The target is a DUF4157 domain-containing protein from Sorangium cellulosum.

Target sequence: MPGRPLFPAEFELATRVFMATLPYPKIFITPLTGLQSRPFTSTVPPLVAGCVPLAYTINVGLNGFIHGMDTVQPATLVHELTHVWQGAHRLISSQYMWESIAHQAMGWIRGTDHYRYVPGQSWSSYNVEQQASIVEDWFARGERTDDPLYRYIRDDIRSLLWFF

Starting antibody Fv, numbered sequentially along each chain: VH: QVQLVQSGAEVKKPGASVKVSCKASGYTLTNFYLHWVRQAPGQGLEWMGETVLFPNYQTYNEKFKGKATMTRDTSTSTAYMELSSLRSEDTAVYYCTIERPGSKMLSYWGQGTLVTVSS VL: DIVMTQTPLSLSVTPGQPASISCRSSQSLQYSDGTNDLEWYLQKPGQSPKLLIYKASNRFSGVPDRFSGSGSGTGFTLKISRVEAEDVGVYYCFQDLYTPYTFGGGTKLEIK

Predicted structure:
Amino acid sequence: MPGRPLFPAEFELATRVFMATLPYPKIFITPLTGLQSRPFTSTVPPLVAGCVPLAYTINVGLNGFIHGMDTVQPATLVHELTHVWQGAHRLISSQYMWESIAHQAMGWIRGTDHYRYVPGQSWSSYNVEQQASIVEDWFARGERTDDPLYRYIRDDIRSLLWFF
Amino acid sequence: QVQLVQSGAEVKKPGASVKVSCKASGYTLTNFYLHWVRQAPGQGLEWMGETVLFPNYQTYNEKFKGKATMTRDTSTSTAYMELSSLRSEDTAVYYCTIERPGSKMLSYWGQGTLVTVSS
Amino acid sequence: DIVMTQTPLSLSVTPGQPASISCRSSQSLQYSDGTNDLEWYLQKPGQSPKLLIYKASNRFSGVPDRFSGSGSGTGFTLKISRVEAEDVGVYYCFQDLYTPYTFGGGTKLEIK
């Protein structure tokens, strides 16, 4: 079958960052990748337009699929989990937006500037890739509560509970 | 309708340790920050740190690192704070309080636990 | 650490008269979205603290409208338009923008 749930260690990494804000039962890891082996997030579309996706697939390649992204590319997993968060909380709400994210992972759109950001702006002023980069950078820099980026995790990411 | 019930008052000798509990009922799932705040007799409030019940994640005020250890038991929805190597200066009321992430509101407070350290 | 300085240290007010409490922070508490991470708490005698005002100017649910908060950046004010006997206690400002989070030293309000 094409996907698996998060391994226990991947789940613990995710909950350390996102707490109860992700739809964990709907998250699956697959061995697929984007162009140049870049992981990306895709969805099983909702049955009703405007609803949240039925499932989220994080396509990580064979190595991450077998060995766990918590070991292979933990910061990249955090980046892609932020896209799951954005989908679950309707910041990514259209098929076009999901395709744009997939195209960037496949190298279709020349968009290194989509990931660059100036710290200190409001969370809502960042685009979805900048938001994912902020969370990734906080994680990669040591998950420190004295990091200026921590406020975006503590007060923006974690403020939106997932209820199901 | 969140309620926080703390353990009872403790009298300890210098050098001992004490473990204060804070049991949450209602909505103390993984979606709250739990803070510890102390108040020495006749003094103001002092923030000691925060924790979550799941996962086990803590932020300590540097002043209390090595003195305080914050832990929890998710099966009982209980947070704990252990104070080690007690000194008379540790005599205080210790409060637990919770914050819904992003709210910036310490909306619910435990009743406080008096810890007295005397020879 | 951000130092929070409250003035006055105490005040004595005749019931029905206004009261004003100031809080000054050693650094700006304004976040990038324009909000200020400054709260006001009241601790009545023998009780746990209770929230009055959050994010500088928002009244918490159930707090009477005679309480109001204002200010931004480094200077903040709590006002009570008409003091009542039940308002007796110690008022604390609290910043929760930068760890370690810090309280002001408190302002004791008494009735004349």

All structures here are models, and the binding effects estimated from them have not been tested by experiment.

The first design makes the light-chain change Y98L, in CDR-L3, and is predicted to bind better than the starting antibody. Neither side chain keeps a steady contact with the target. Nearby, light-chain Y31 loses its hydrogen bond to target R151, and light-chain S32 loses its bond to the backbone of target S122, so the contacts do not explain the gain. This design becomes the current lead.

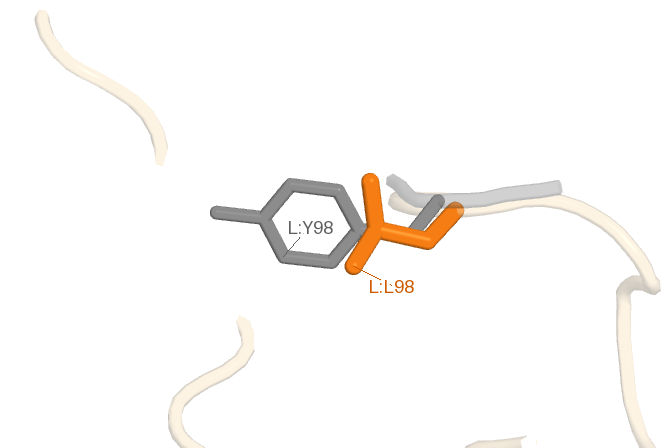
Light-chain Y98L, with the old side chain in gray and the new one in orange; target residues, blue in these close-ups, are too distant to appear here. Dashes in these pictures mark polar contacts in a single prediction; the description keeps to bonds found in a majority of the models.

Heavy-chain E50W and K104Q together give a design predicted to bind much worse than the current lead. E50, in CDR-H2, forms a salt bridge with target R154. K104, in CDR-H3, forms one with target D155, although it also sits near the like charges of R151 and R154. Both replacements are neutral, and the variant has no reliable docking position. Lost charge pairing or the bulk of tryptophan could be responsible, but the two changes cannot be separated.

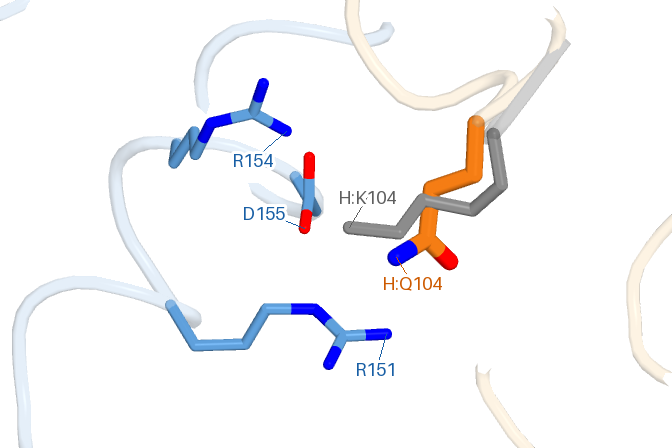
Heavy-chain K104Q, laid onto the earlier design's pose, beside target R151, R154 and D155.

With heavy-chain K104Y alone, predicted binding is also much worse. Tyrosine removes the positive charge near target R151 and R154 but gives up the salt bridge to D155, and the model cannot place the antibody with confidence. In this version of the interface, that bridge may be worth more than the repulsion costs. K104 stays in the current lead.

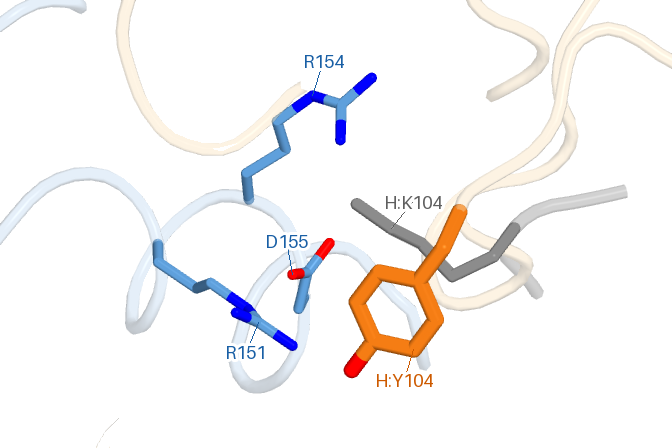
Heavy-chain K104Y beside target R151, R154 and D155.

The next design pairs heavy-chain Y33L with T59I and is predicted to bind far worse. Y33, in CDR-H1, lies against target R154 and hydrogen-bonds to that residue's backbone and to R158, while T59, in CDR-H2, rests on target T145. Both changes replace a hydroxyl-bearing side chain with pure hydrocarbon. No dependable complex emerges, and either change could be at fault.

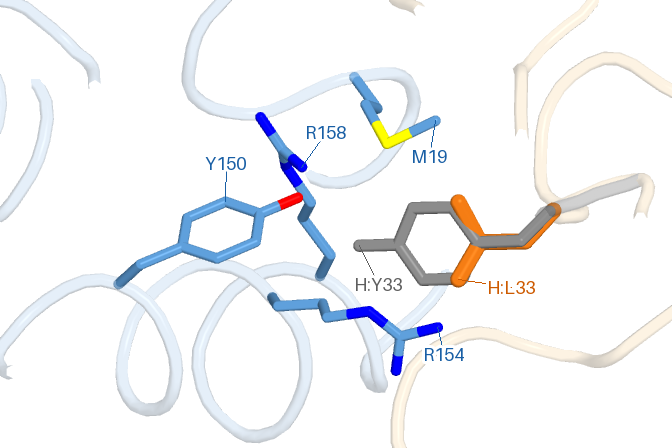
Heavy-chain Y33L, laid onto the earlier design's pose, with target M19, Y150, R154 and R158.

Light-chain Y31F, D33G and D37Y, all in CDR-L1, yield a design predicted to bind better. Where Y31 leans only on target R151, F31 settles among P119, G120, P148, R151 and Y152, whose proline and aromatic rings suit a nonpolar side chain. D33 only grazes target S122, whereas G33 makes a backbone-to-backbone hydrogen bond with G120, as light-chain S32 now does too. Y37 trades the aspartate's salt bridge with R151 for packing against that arginine and a hydrogen bond to target D155.

On the heavy chain, Y33 and P55 gain contact with target M19, though Y33 loses its bond to the R154 backbone. A closer fit of CDR-L1 plausibly explains the gain, but no single change can be credited. All three enter the current lead.

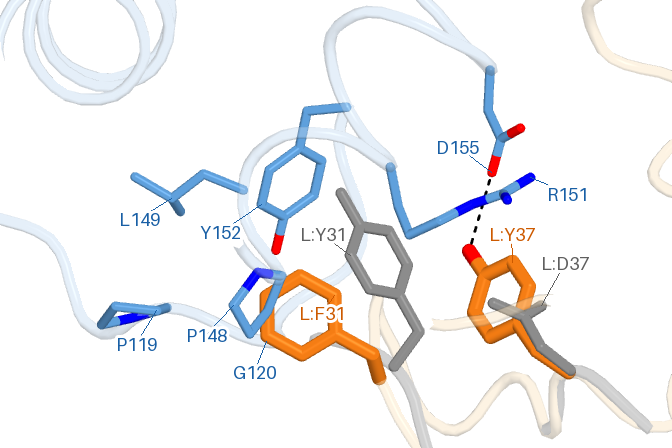
Light-chain Y31F and D37Y, with the old binder laid onto the new pose, among target P119, G120, P148, L149, R151, Y152 and D155.

Combining heavy-chain Y33I and T59S with light-chain G33P makes predicted binding much worse. Isoleucine cannot reproduce the hydrogen bond from Y33 to target R158, and serine offers target T145 less surface than T59 does. Proline restricts the loop and lacks a backbone NH, which could disrupt the bond between G33 and target G120. The model finds no convincing arrangement, so these remain possibilities.

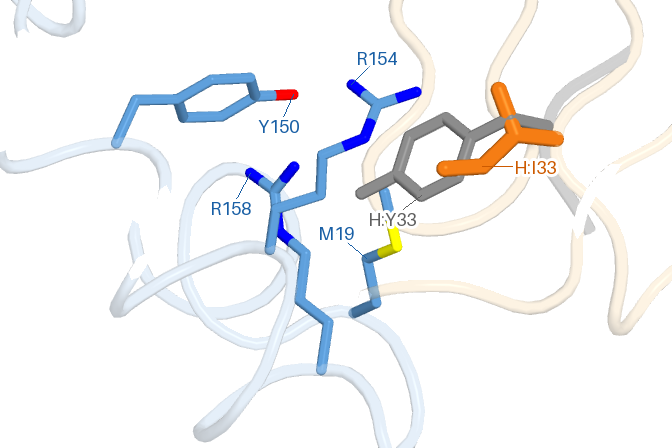
Heavy-chain Y33I, laid onto the earlier design's pose, with target M19, Y150, R154 and R158.

Heavy-chain Y33W, on its own, is predicted to bind worse than the current lead. Tryptophan still lies against target R154 and reaches W162, but it loses the tyrosine's contact with M19 and hydrogen bond to R158. Heavy-chain F54 also leaves target T15, and light-chain Y37 loses its bond to D155. An aromatic ring alone seems insufficient, with the size and hydroxyl of tyrosine probably fitting this site better.

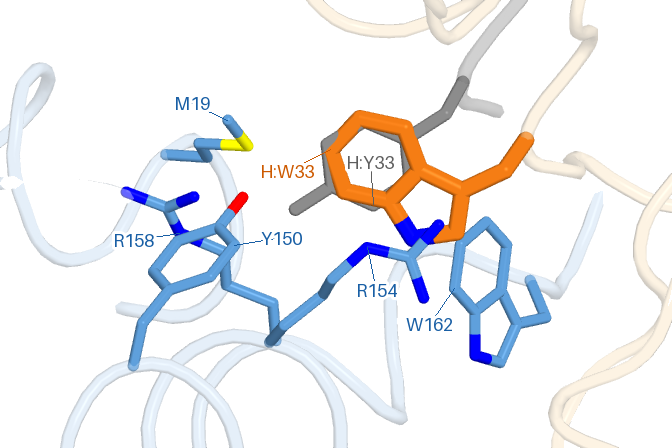
Heavy-chain Y33W with target M19, Y150, R154, R158 and W162.

A design carrying light-chain S32Y is predicted to bind much worse. The new ring contacts target Y152, but the backbone hydrogen bond from this position to G120 disappears, and neighboring light-chain F31 loses touch with target P119. A bulky side chain apparently pushes CDR-L1 out of its close fit, so changing a side chain can cost a bond made by the backbone.

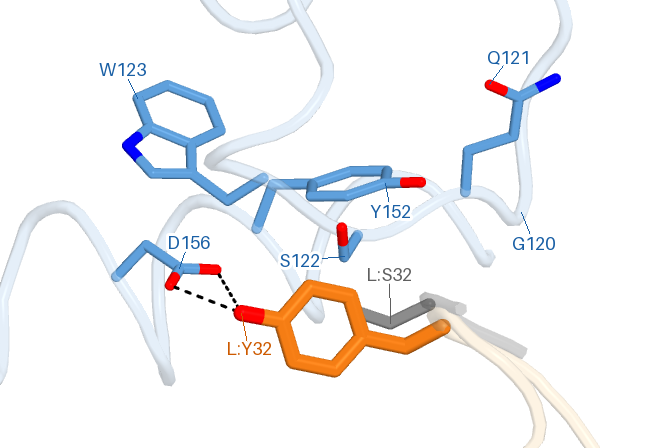
Light-chain S32Y near target G120, Q121, S122, W123, Y152 and D156.

Predicted binding is again far worse when light-chain F31Y, S32Y and T99R are made together. F31Y adds a hydroxyl to the ring seated by target P119, P148 and Y152, and S32Y crowds the backbone contact with G120. T99R, in CDR-L3, replaces a threonine that touches and hydrogen-bonds to target T145 with a long, charged side chain. The complex cannot be modeled reliably. Since S32Y is damaging by itself, this says little about the other two changes.

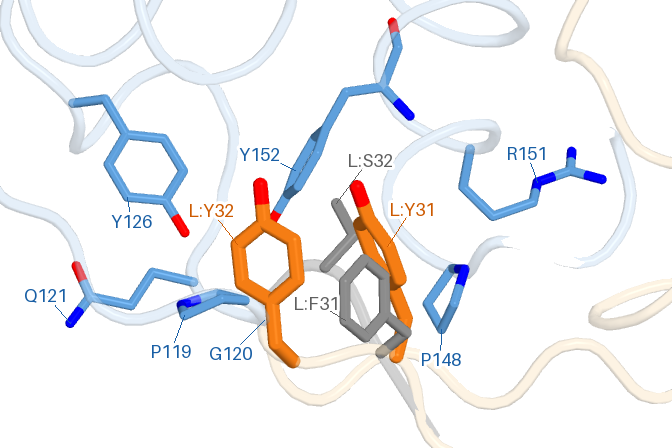
Light-chain F31Y and S32Y, laid onto the earlier design's pose, with target P119, G120, Q121, Y126, P148, R151 and Y152.

The heavy-chain Y33R design is predicted to bind worse. Arginine keeps contact with target R154 but brings a like charge beside it, and, like tryptophan, it loses the interactions with M19 and R158. The antibody shifts: heavy-chain V52 and F54 leave target M19 and T15, respectively, and heavy-chain K104 loses its bridge to D155. New contacts, from heavy-chain F32 to target F163 and from light-chain D96 to R151, evidently do not compensate. Y33 remains in the current lead.

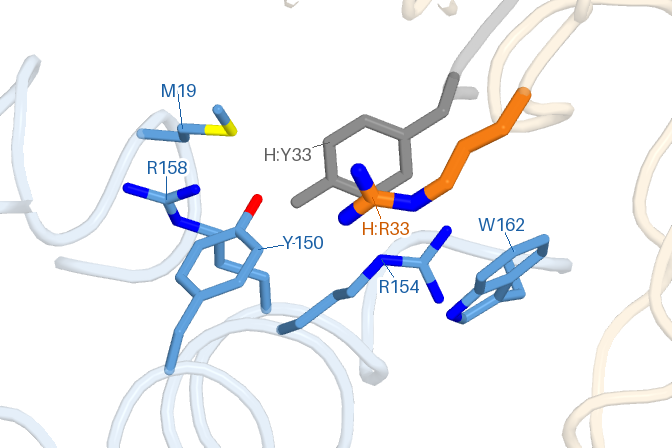
Heavy-chain Y33R with target M19, Y150, R154, R158 and W162.

Light-chain T99V leaves the antibody predicted to bind much worse. Valine has nearly the shape of threonine and still touches target T145, but the hydrogen bond is gone, and light-chain L98 loses its contact with target D146. Because the change essentially swaps a hydroxyl for a methyl, it suggests that this polar contact helps anchor CDR-L3.

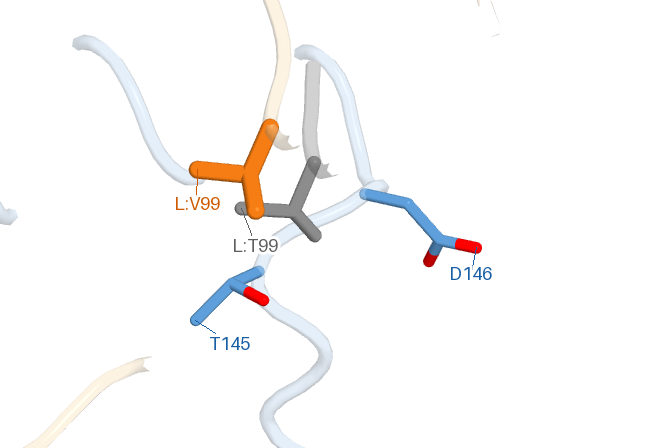
Light-chain T99V beside target T145 and D146.

For light-chain F31N, the prediction is much worse binding. The small, polar asparagine only brushes target R151, abandoning the surface that phenylalanine covers across P119, G120, P148 and Y152. Light-chain S32 and G33 lose their backbone bonds to G120, and light-chain Y37 comes off R151. The heavy chain gains some contacts, including P55 and Y57 with target R16, but the ring at light-chain 31 appears necessary to hold CDR-L1 in place.

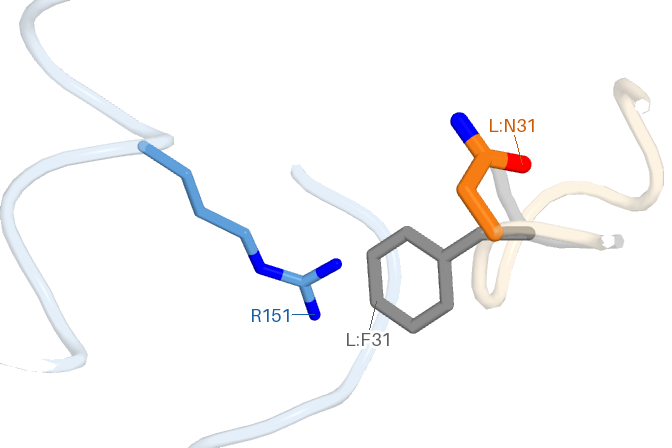
Light-chain F31N beside target R151, with the old binder laid onto the new pose.

Heavy-chain K104Y, this time joined by light-chain L97F, gives a design predicted to bind better. Y104 keeps contact with target D155 without the lysine's salt bridge. In CDR-L3, F97 retains the leucine's contact with target R151 and extends to P148, while light-chain F31 lets go of R151. K104Y alone was strongly unfavorable earlier, so its effect seems to depend on its surroundings. F97 may compensate, or the bridge may matter less now that light-chain Y37 bonds to D155. Both changes pass into the current lead.

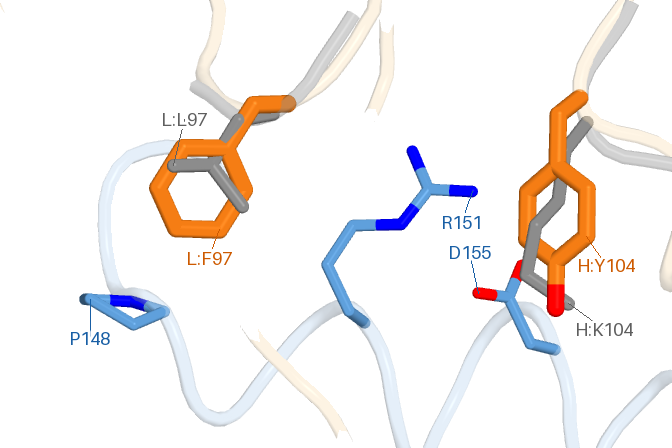
Heavy-chain K104Y and light-chain L97F with target P148, R151 and D155.

With heavy-chain E99W, in CDR-H3, predicted binding is about the same. Tryptophan lies against target R154 in place of the glutamate's salt bridge, and heavy-chain E50 loses its own bridge to that arginine. Light-chain D96 pairs with R154 instead, while light-chain F31 and S32 gain contacts with target R151 and Y152, respectively. These exchanges seem to cancel, and the current lead keeps E99.

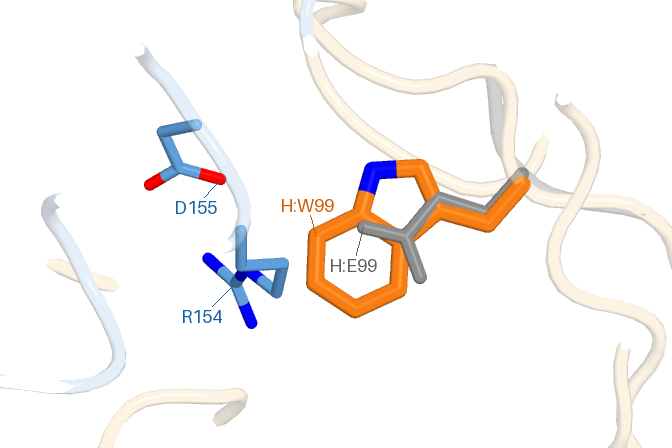
Heavy-chain E99W beside target R154 and D155.

Heavy-chain T30L, in CDR-H1, is predicted to bind better. Threonine just grazes target A20, and leucine makes only light contact with A20 and L161. The clearer difference is next door, where heavy-chain L29 now rests against L161. The gain may therefore come from a small adjustment of the loop toward this hydrophobic patch. The change is kept.

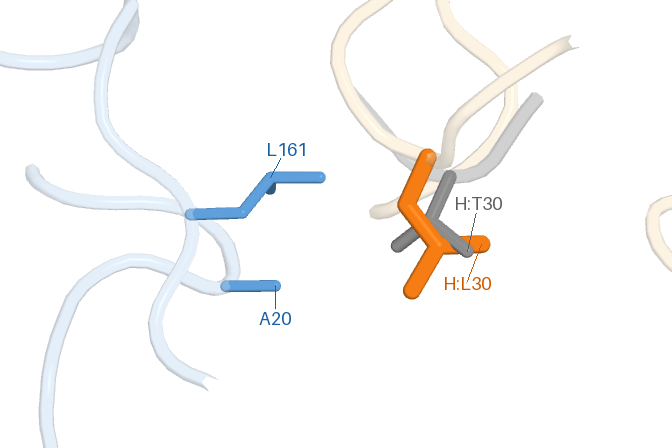
Heavy-chain T30L near target A20 and L161.

This last design is the best overall, with a confidently modeled interface, and is predicted to bind far better than the starting antibody. It carries heavy-chain T30L and K104Y and light-chain Y31F, D33G, D37Y, L97F and Y98L.

Final sequence: VH: QVQLVQSGAEVKKPGASVKVSCKASGYTLLNFYLHWVRQAPGQGLEWMGETVLFPNYQTYNEKFKGKATMTRDTSTSTAYMELSSLRSEDTAVYYCTIERPGSYMLSYWGQGTLVTVSS VL: DIVMTQTPLSLSVTPGQPASISCRSSQSLQFSGGTNYLEWYLQKPGQSPKLLIYKASNRFSGVPDRFSGSGSGTGFTLKISRVEAEDVGVYYCFQDFLTPYTFGGGTKLEIK

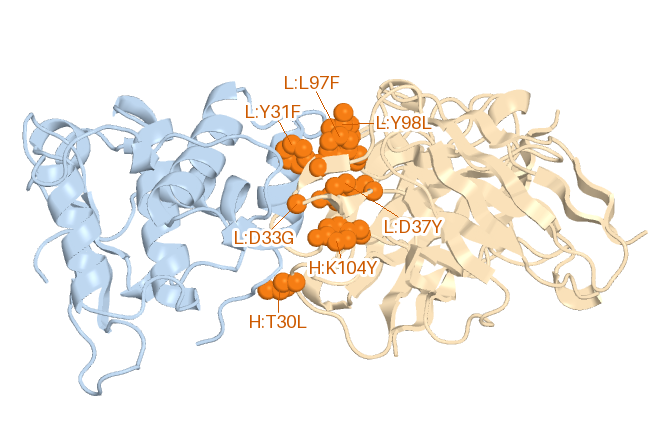
The final complex, with the target in pale blue, the antibody in pale orange and the side chains that differ from the start as orange spheres.

For this target, the predictions favor aromatic side chains around the helical residues P148, R151, Y152 and D155. Light-chain F31 covers P148, Y152 and the adjoining P119 and G120. Light-chain F97 and Y37 and heavy-chain Y104 extend that coverage, although each is supported only in combination. Small residues at light-chain 32 and 33 accompany the backbone bonds to target G120, and light-chain T99 supplies a hydroxyl for target T145.

The models also favor tyrosine at heavy-chain 33, where it touches target M19 and R154 and bonds to R158. Target R154 pairs with acidic residues, here heavy-chain E50 and E99, though E99 is replaceable. Hydrophobic contact from heavy-chain V52, F54 and P55 with the patch around target M19, and from heavy-chain L29 with L161, rounds out the interface. The predictions argue against bulk at light-chain 32, a small polar residue at light-chain 31, removing the hydroxyl at light-chain 99, replacing heavy-chain Y33, and dropping the salt bridge to target D155 without other support nearby.